The target is a carrier domain-containing protein from Actinomycetes, and the sequence used here may be just one domain of it. The site is a largely helical surface where hydrophobic side chains lie beside acidic ones. The binder is a minibinder of 92 residues.

Target sequence: MTTPDPELVAVLRRHLPELAEDTPIAEDTPLAELGLDSMRAVDLLFDIEDTFGVVLPDEALRADTFTSPAGLRAALDRARSGVSG

Starting binder sequence: SEEDEEEIEILESIIDRFYKNPEKYWLIFDRFSDDIIDFVKYKIYYNDIDDEEIKEKFKELLKALENLKKLVEIVKIKRKIRELKEENKNLQ

Structure prediction before any mutation:
């Protein structure tokens, strides 16, 4: 089980207030099981764009993006890869 | 309730972010606007909110969110025009 990027994890925890600080967030953990609903997911995506200085592209905003931290990382990596080349 | 107030703050933040930079935030909102609006409608019509001031706040936010959907369509039109102008240059 891989551990997500610490910076991404910090952003995720900001939007999951019911999650105990010592509960690990695995990259494949279903985010819905951690309490992420649609409204919080939108707020989270805005925070990600601000925190990492990216604009998430259309193909990164699929329904499966919120399945897990891996989905969010893949979307972030795609946005970063398209910019920095 | 405290949860209701937190939800209102999150919704206000979403709306405020869009108005501060529509070209940056339009796509995320466009993708999820129906889900957010459905959530707010649930709070107004199916969740038995006992504080009328809070219920009216959700109603105000619903109107703001529906107006925001209209503004997003304007952003999409502007972006499409930009794309067509670029395509026309490439065809020339």
């Amino acid at each position: 089980m891989t551990t997500p990027d610490p910076e991404l994890v910090a952003v995720l925890r900001r939007h999951l207030p019911e999650l105990a600080e010592d509960t690990p967030i695995a990259e494949d953990t279903p985010l819905a099981e951690l309490g992420l609903d649609s409204m919080r997911a939108v707020d989270l995506l805005f925070d990600i764009e601000d925190t990492f200085g990216v604009v998430l592209p259309d193909e990164a905003l699929r329904a499966d993006t919120f399945t897990s931290p891996a989905g969010l990382r893949a979307a972030l990596d795609r946005a970063r890869s398209g910019v920095s080349g | 309730s405290e949860e209701d107030e937190e939800e209102i703050e999150i919704l206000e933040s979403i709306i405020d972010r869009f108005y501060k930079n529509p070209e940056k935030y339009w796509l995320i909102f466009d993708r999820f606007s129906d889900d957010i609006i459905d959530f707010v409608k649930y709070k107004i019509y199916y969740n038995d909110i006992d504080d009328e001031e809070i219920k009216e706040k959700f109603k105000e936010l619903l109107k703001a969110l529906e107006n925001l959907k209209k503004l997003v369509e304007i952003v999409k039109i502007k972006r499409k025009i930009r794309e067509l102008k670029e395509e026309n240059k490439n065809l020339q």

Nothing here is tested at the bench: all structures and all effects on binding are computed predictions.

The starting binder meets the target with its first two helices. Helix 1 runs past the target's Met39, Val42, Asp43, Phe46 and Asp50. Helix 2 shares much of that surface and extends to the target's Leu45, Glu49, Asp58, Leu61 and Phe66. Each design is made from, and compared with, the best one so far, called the template. Mutations are always in the binder.

## Design 1: positions 13, 24 and 28

Asparagine in place of Ser13, leucine in place of Lys24 and histidine in place of Ile28 are together predicted to be tolerated, and the template stays. On helix 1, Asn13 turns a marginal contact with the target's Asp43 into a hydrogen bond. On helix 2, position 24 trades a salt bridge to the target's Asp50 for contact with Val55. His28 loses the target's Val42 but keeps Leu45, Phe46 and Leu61, and hydrogen-bonds to Glu49. Gains and losses may cancel.

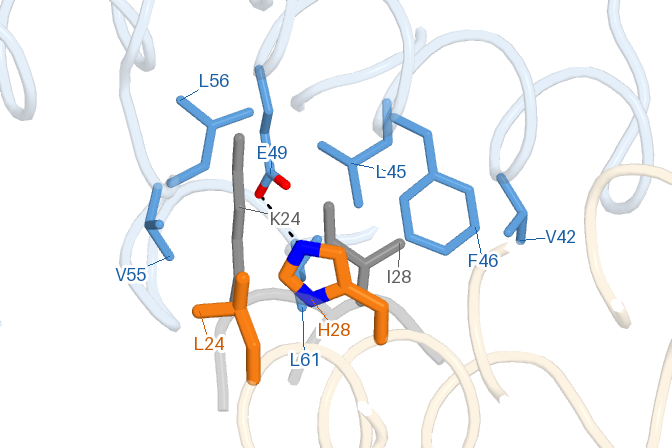
Histidine in place of Ile28 and leucine in place of Lys24 near the target's Phe46, Glu49 and Val55, with old side chains gray, new ones orange and target residues blue. Each close-up shows one of several predicted models, with close polar atoms joined by dashes; the text follows the consensus of the predictions, so the two can differ.

## Design 2: position 27

Glutamine in place of Leu27 is predicted to be neutral and is not kept. The leucine rests against the target's Asp58 and Leu61, whereas glutamine only grazes them. Giving up that packing costs nothing evident, which suggests a peripheral position.

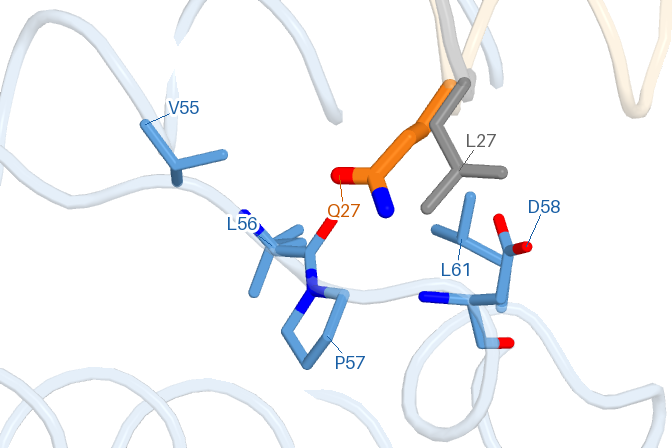
Glutamine in place of Leu27, beside the target's Asp58 and Leu61.

## Design 3: positions 10, 14 and 36

Threonine in place of both Ile10 and Ile14, with leucine in place of Ile36, is predicted to be damaging. In the template, Ile10 touches the target's Met39 and Asp43, Ile14 covers Val42 and Phe46, and Ile36 also meets Val42. The mutant cannot be placed reliably on the target, so its contacts are unknown. Smaller, more polar threonines may leave this hydrophobic surface poorly covered, but no single mutation can be blamed.

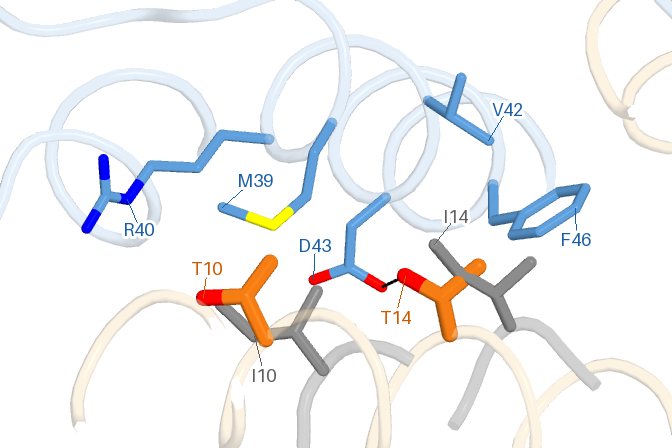
Threonine in place of Ile10 and Ile14, near the target's Met39, Val42, Asp43 and Phe46.

## Design 4: position 39

With tyrosine in place of the binder's Phe39, predicted binding is essentially unchanged, and the template stands. Either ring lies against the target's Met39, so the added hydroxyl seems to be accommodated without contributing.

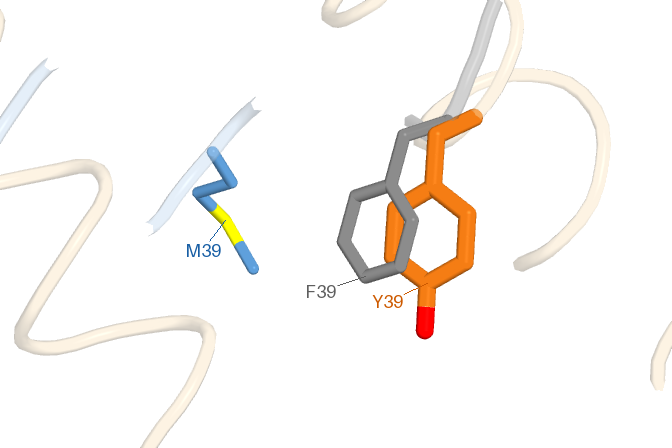
Tyrosine in place of the binder's Phe39, next to the target's Met39.

## Design 5: position 27

Isoleucine in place of Leu27 is predicted to be tolerated, without displacing the template. It keeps the target's Asp58 and exchanges Leu61 for Pro57, while the binder's Ile28 also loses Leu61. As with glutamine, contacts shift here to little effect.

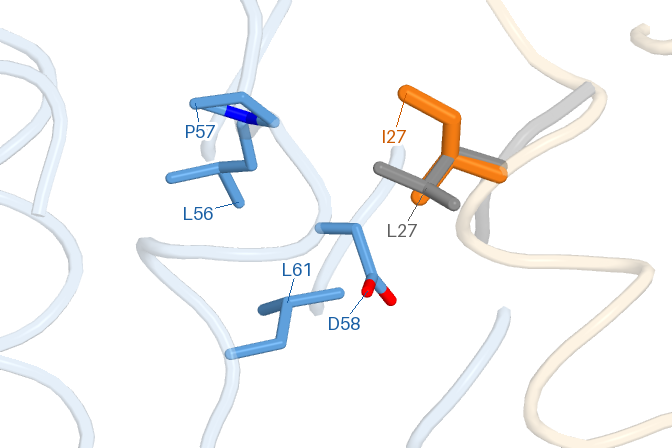
Isoleucine in place of Leu27, alongside the target's Pro57, Asp58 and Leu61.

## Design 6: position 11

Histidine in place of Leu11 is predicted to be severely damaging. The leucine, on helix 1, is among the side chains gathered around the target's Met39, and with histidine no dependable complex emerges. A rigid, polar ring probably suits the flexible, greasy methionine poorly, or disturbs the binder's own packing. A residue with a modest footprint can still matter greatly.

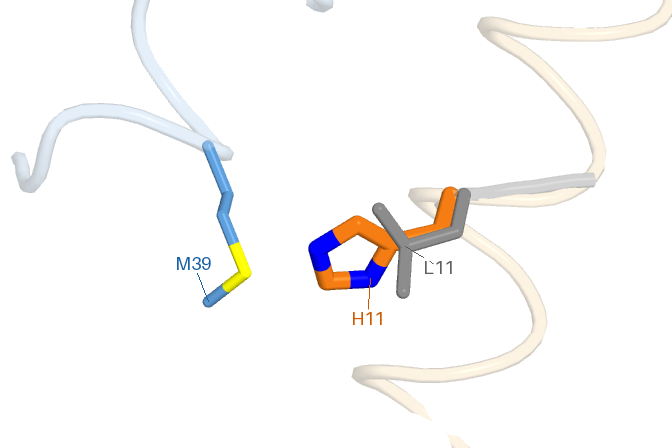
Histidine in place of Leu11, near the target's Met39.

## Design 7: position 28

The prediction for aspartate in place of Ile28 is that it is highly damaging. Isoleucine sits amid the target's Val42, Leu45, Phe46, Glu49 and Leu61; the mutant has no trustworthy bound arrangement. Burying a short, negatively charged side chain among hydrophobic groups, next to a glutamate, is likely to be costly. The histidine of design 1, by contrast, is bulkier, can stay uncharged and hydrogen-bonds to that glutamate.

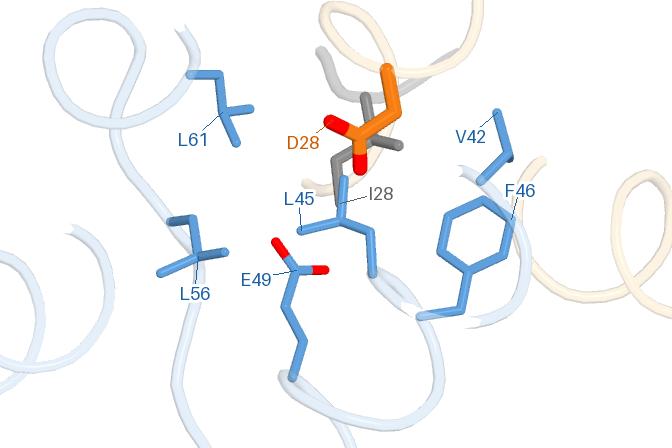
Aspartate in place of Ile28, among the target's Val42, Leu45, Phe46, Glu49 and Leu61.

## Design 8: position 17

Lysine in place of Arg17 is predicted to make little difference and is not adopted. The arginine, on helix 1, lies against the target's Phe46, hydrogen-bonds to its backbone and forms a salt bridge with Asp50. Lysine retains only the packing, so those polar links appear dispensable, perhaps because water competes for them.

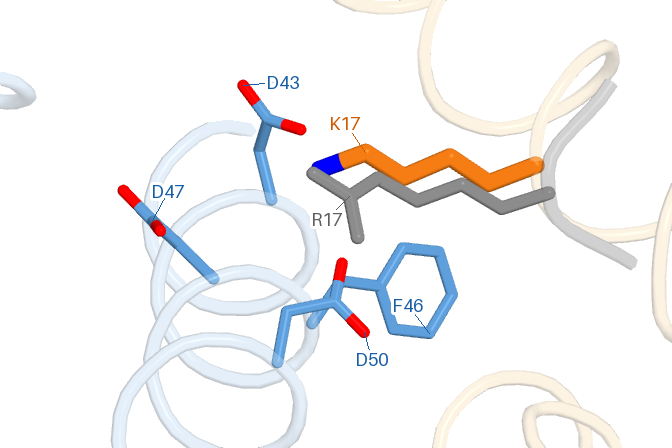
Lysine in place of Arg17, near the target's Phe46 and Asp50.

## Design 9: positions 10, 25 and 32

Tryptophan in place of Ile10, threonine in place of Tyr25 and leucine in place of Phe32 are jointly predicted to be severely damaging. In the template, Tyr25 touches the target's Phe46 and hydrogen-bonds to Asp50, while Phe32 reaches Val42, Leu45 and Phe66. The mutant's position on the target is uncertain. Removing both aromatic rings from helix 2 could leave gaps, and tryptophan could crowd the target's Met39, but these effects cannot be separated.

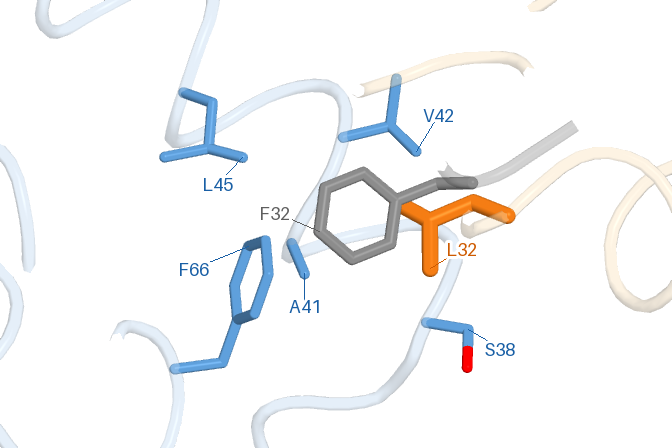
Leucine in place of Phe32, facing the target's Val42, Leu45 and Phe66.

## Design 10: positions 6, 17 and 32

This design has aspartate in place of Glu6, lysine in place of Arg17 and leucine in place of Phe32, and it is predicted to be damaging. No reliable complex is available to inspect. The template's Glu6 only brushes the target's Pro17 and Arg40, and Lys17 alone is tolerated. Suspicion therefore falls on Leu32, which may reach the target's Phe66 less well than phenylalanine, although the combination could be responsible.

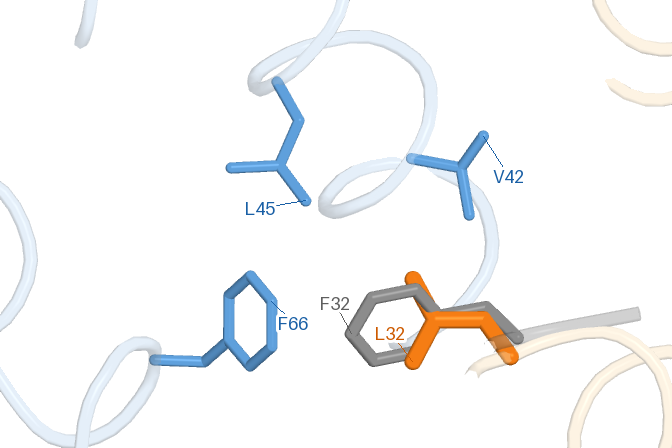
Leucine in place of Phe32, with the target's Val42, Leu45 and Phe66.

## Design 11: positions 27, 28 and 32

Combining methionine in place of Leu27, histidine in place of Ile28 and lysine in place of Phe32 is predicted to be very damaging. The binder no longer settles convincingly on the target. Position 27 has been permissive, and His28 is tolerated in design 1. A charged Lys32 facing the target's hydrophobic Val42, Leu45 and Phe66 is thus a plausible cause, though it is not isolated.

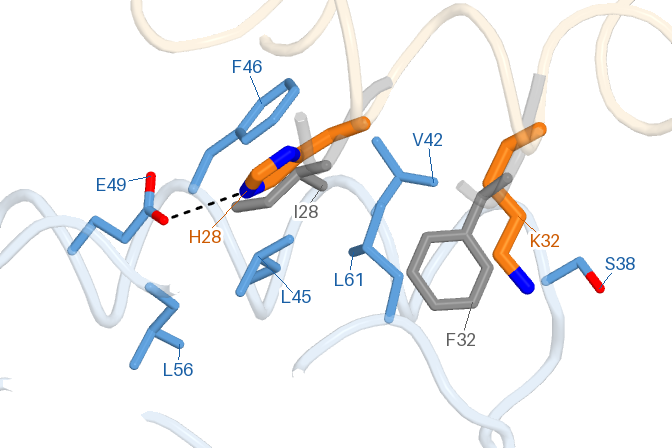
Histidine in place of Ile28 and lysine in place of Phe32, near the target's Val42, Leu45, Phe46 and Glu49.

## Design 12: position 6

On its own, aspartate in place of Glu6 is predicted to be tolerated, and the template remains. The shorter acid keeps a faint contact with the target's Arg40 and loses the one with Pro17. Since this mutation and Lys17 are each harmless separately, the case against Leu32 in design 10 grows, without being proved.

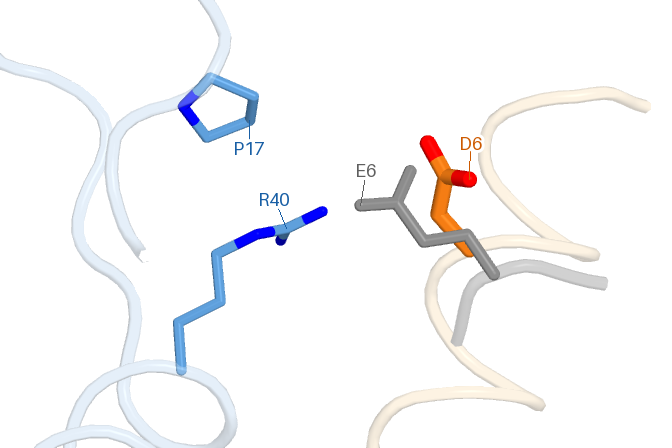
Aspartate in place of Glu6, near the target's Pro17 and Arg40.

## Design 13: position 14

Proline in place of Ile14 is predicted to be damaging. The isoleucine covers the target's Val42 and Phe46, and the mutant yields no credible bound structure. Proline offers less hydrophobic reach and lacks the backbone NH that a helix needs, so lost packing and a distorted helix 1 could both contribute.

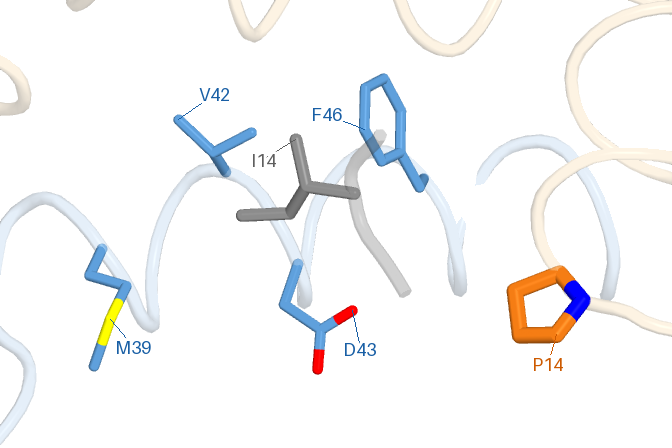
Proline in place of Ile14, laid onto the template's pose, with the target's Met39, Val42, Asp43 and Phe46.

## Design 14: position 28

Leucine in place of Ile28 is predicted to be strongly advantageous, and this design becomes the template. Leucine keeps the target's Val42, Leu45, Phe46 and Leu61, leaves Glu49 and newly reaches Phe66. Elsewhere, the binder's Ile14 gains the target's Met39 and Asp43, Arg17 forms a salt bridge with Glu49, and Leu27 loses Leu61.

These side chains are isomers, so the difference lies in shape. Leucine branches one carbon farther from the backbone, which plausibly fits the hydrophobic patch better, and it is also more comfortable in a helix.

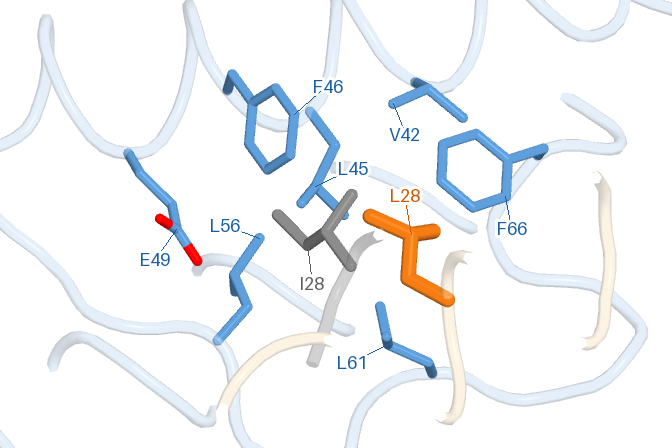
Leucine in place of Ile28, among the target's Val42, Leu45, Phe46, Leu61 and Phe66.

## Design 15: position 32

Methionine in place of Phe32 is predicted to be tolerated, but is not carried forward. In the new template, phenylalanine contacts the target's Ser38, Ala41, Val42 and Phe66; methionine holds only Ser38 and Val42. A ring is apparently not essential here, perhaps because methionine is flexible and Leu28 now covers the target's Phe66.

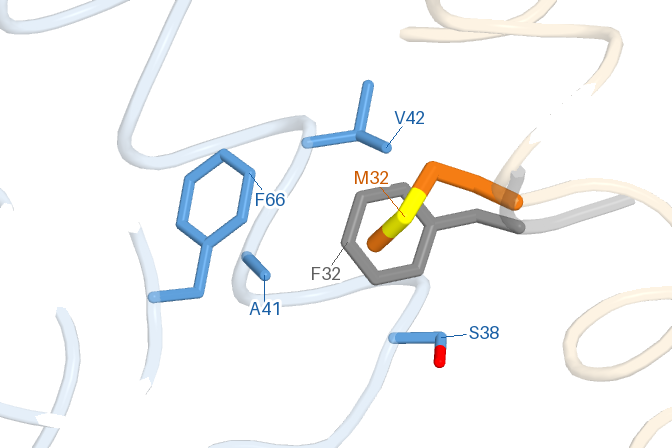
Methionine in place of Phe32, beside the target's Ser38, Ala41, Val42 and Phe66.

## Design 16: position 16

Glutamate in place of Asp16 is predicted to be neutral, leaving the template as it is. Neither acid makes lasting contact with the target from this spot on helix 1, and the charge is conserved.

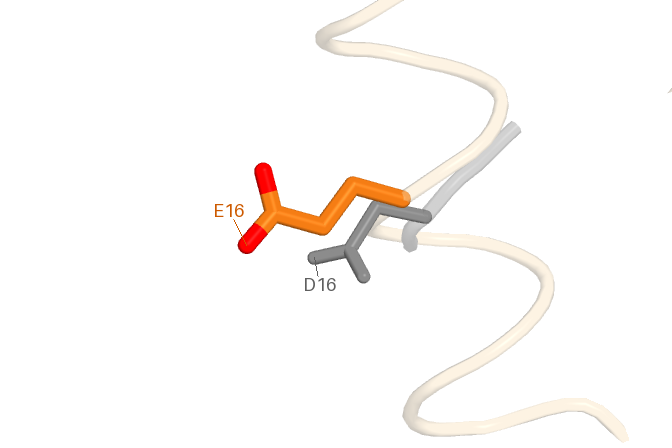
Glutamate in place of Asp16, with no target residue close enough to be drawn.

## Design 17: positions 10, 25 and 32

Glutamine in place of Ile10, phenylalanine in place of Tyr25 and isoleucine in place of Phe32 are predicted to be severely damaging as a set. The mutant's binding mode is unresolved. Gln10 puts a polar group where isoleucine meets the target's Met39, Arg40 and Asp43. Phe25 lacks the hydroxyl that now hydrogen-bonds to the target's Glu49, and Ile32 may fit less readily than phenylalanine or methionine. Any of these could contribute.

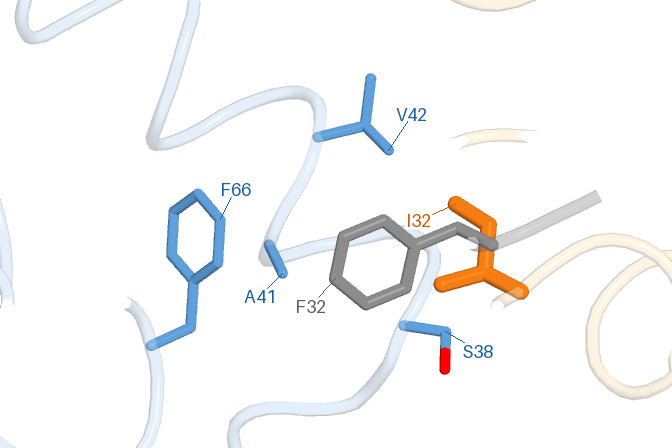
Isoleucine in place of Phe32, near the target's Ser38, Ala41, Val42 and Phe66.

## Design 18: positions 7, 27 and 31

Glutamine in place of Glu7, isoleucine in place of Leu27 and leucine in place of Arg31 are together predicted to be advantageous, and all are kept. Gln7 still touches the target's Met39, and Ile27 adds Leu61 to its contact with Asp58. Position 31, on helix 2, exchanges hydrogen bonds to the backbone of the target's Leu61 and Arg62 for packing against Arg62, Ala63 and Phe66. Meanwhile, the binder's Leu28 loses Leu61, and Arg17 loses its salt bridge to Glu49.

Wider hydrophobic coverage may explain the gain, as may removing a negative charge near an acidic target. Ile27 alone is neutral on the earlier template, but no mutation can be given sole credit.

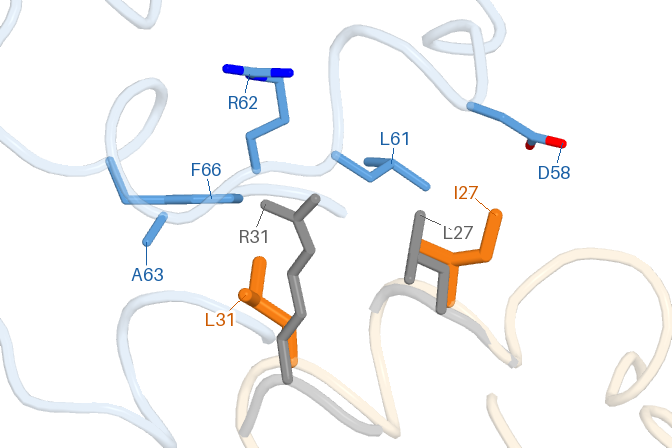
Leucine in place of Arg31 and isoleucine in place of Leu27, against the target's Asp58, Leu61, Arg62, Ala63 and Phe66.

## What this target wants

Design 18 is the best overall. It differs from the start by Gln7, Ile27, Leu28 and Leu31, and is predicted to bind far better, with a confidently modelled interface.

Final binder sequence: SEEDEEQIEILESIIDRFYKNPEKYWILFDLFSDDIIDFVKYKIYYNDIDDEEIKEKFKELLKALENLKKLVEIVKIKRKIRELKEENKNLQ

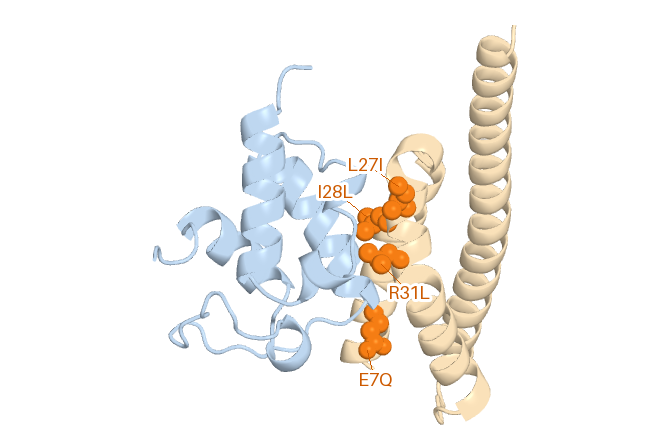
The whole final complex, with the target pale blue, the binder pale orange and side chains that differ from the start as orange spheres.

The predictions favor well-fitted hydrophobic coverage from the target's Met39, across Val42, Leu45 and Phe46, to Phe66. On the binder's helix 1, that means keeping Leu11 against Met39, with Ile10 and Ile14 alongside. On helix 2, the clearest preference is leucine at position 28. Position 32 takes phenylalanine or methionine, Tyr25 is worth retaining by the target's Phe46 and Glu49, and Leu31, favored as part of a combination, extends the coverage of Phe66.

Binder positions 6, 16, 17 and 39 accept conservative mutations, and position 27 accepts even a polar one, with no predicted gain from any of these alone. The predictions argue against histidine at 11, proline at 14 and aspartate at 28. Less directly, since they appear only in combinations, they also discourage replacing Ile10, or putting leucine, isoleucine or lysine at 32.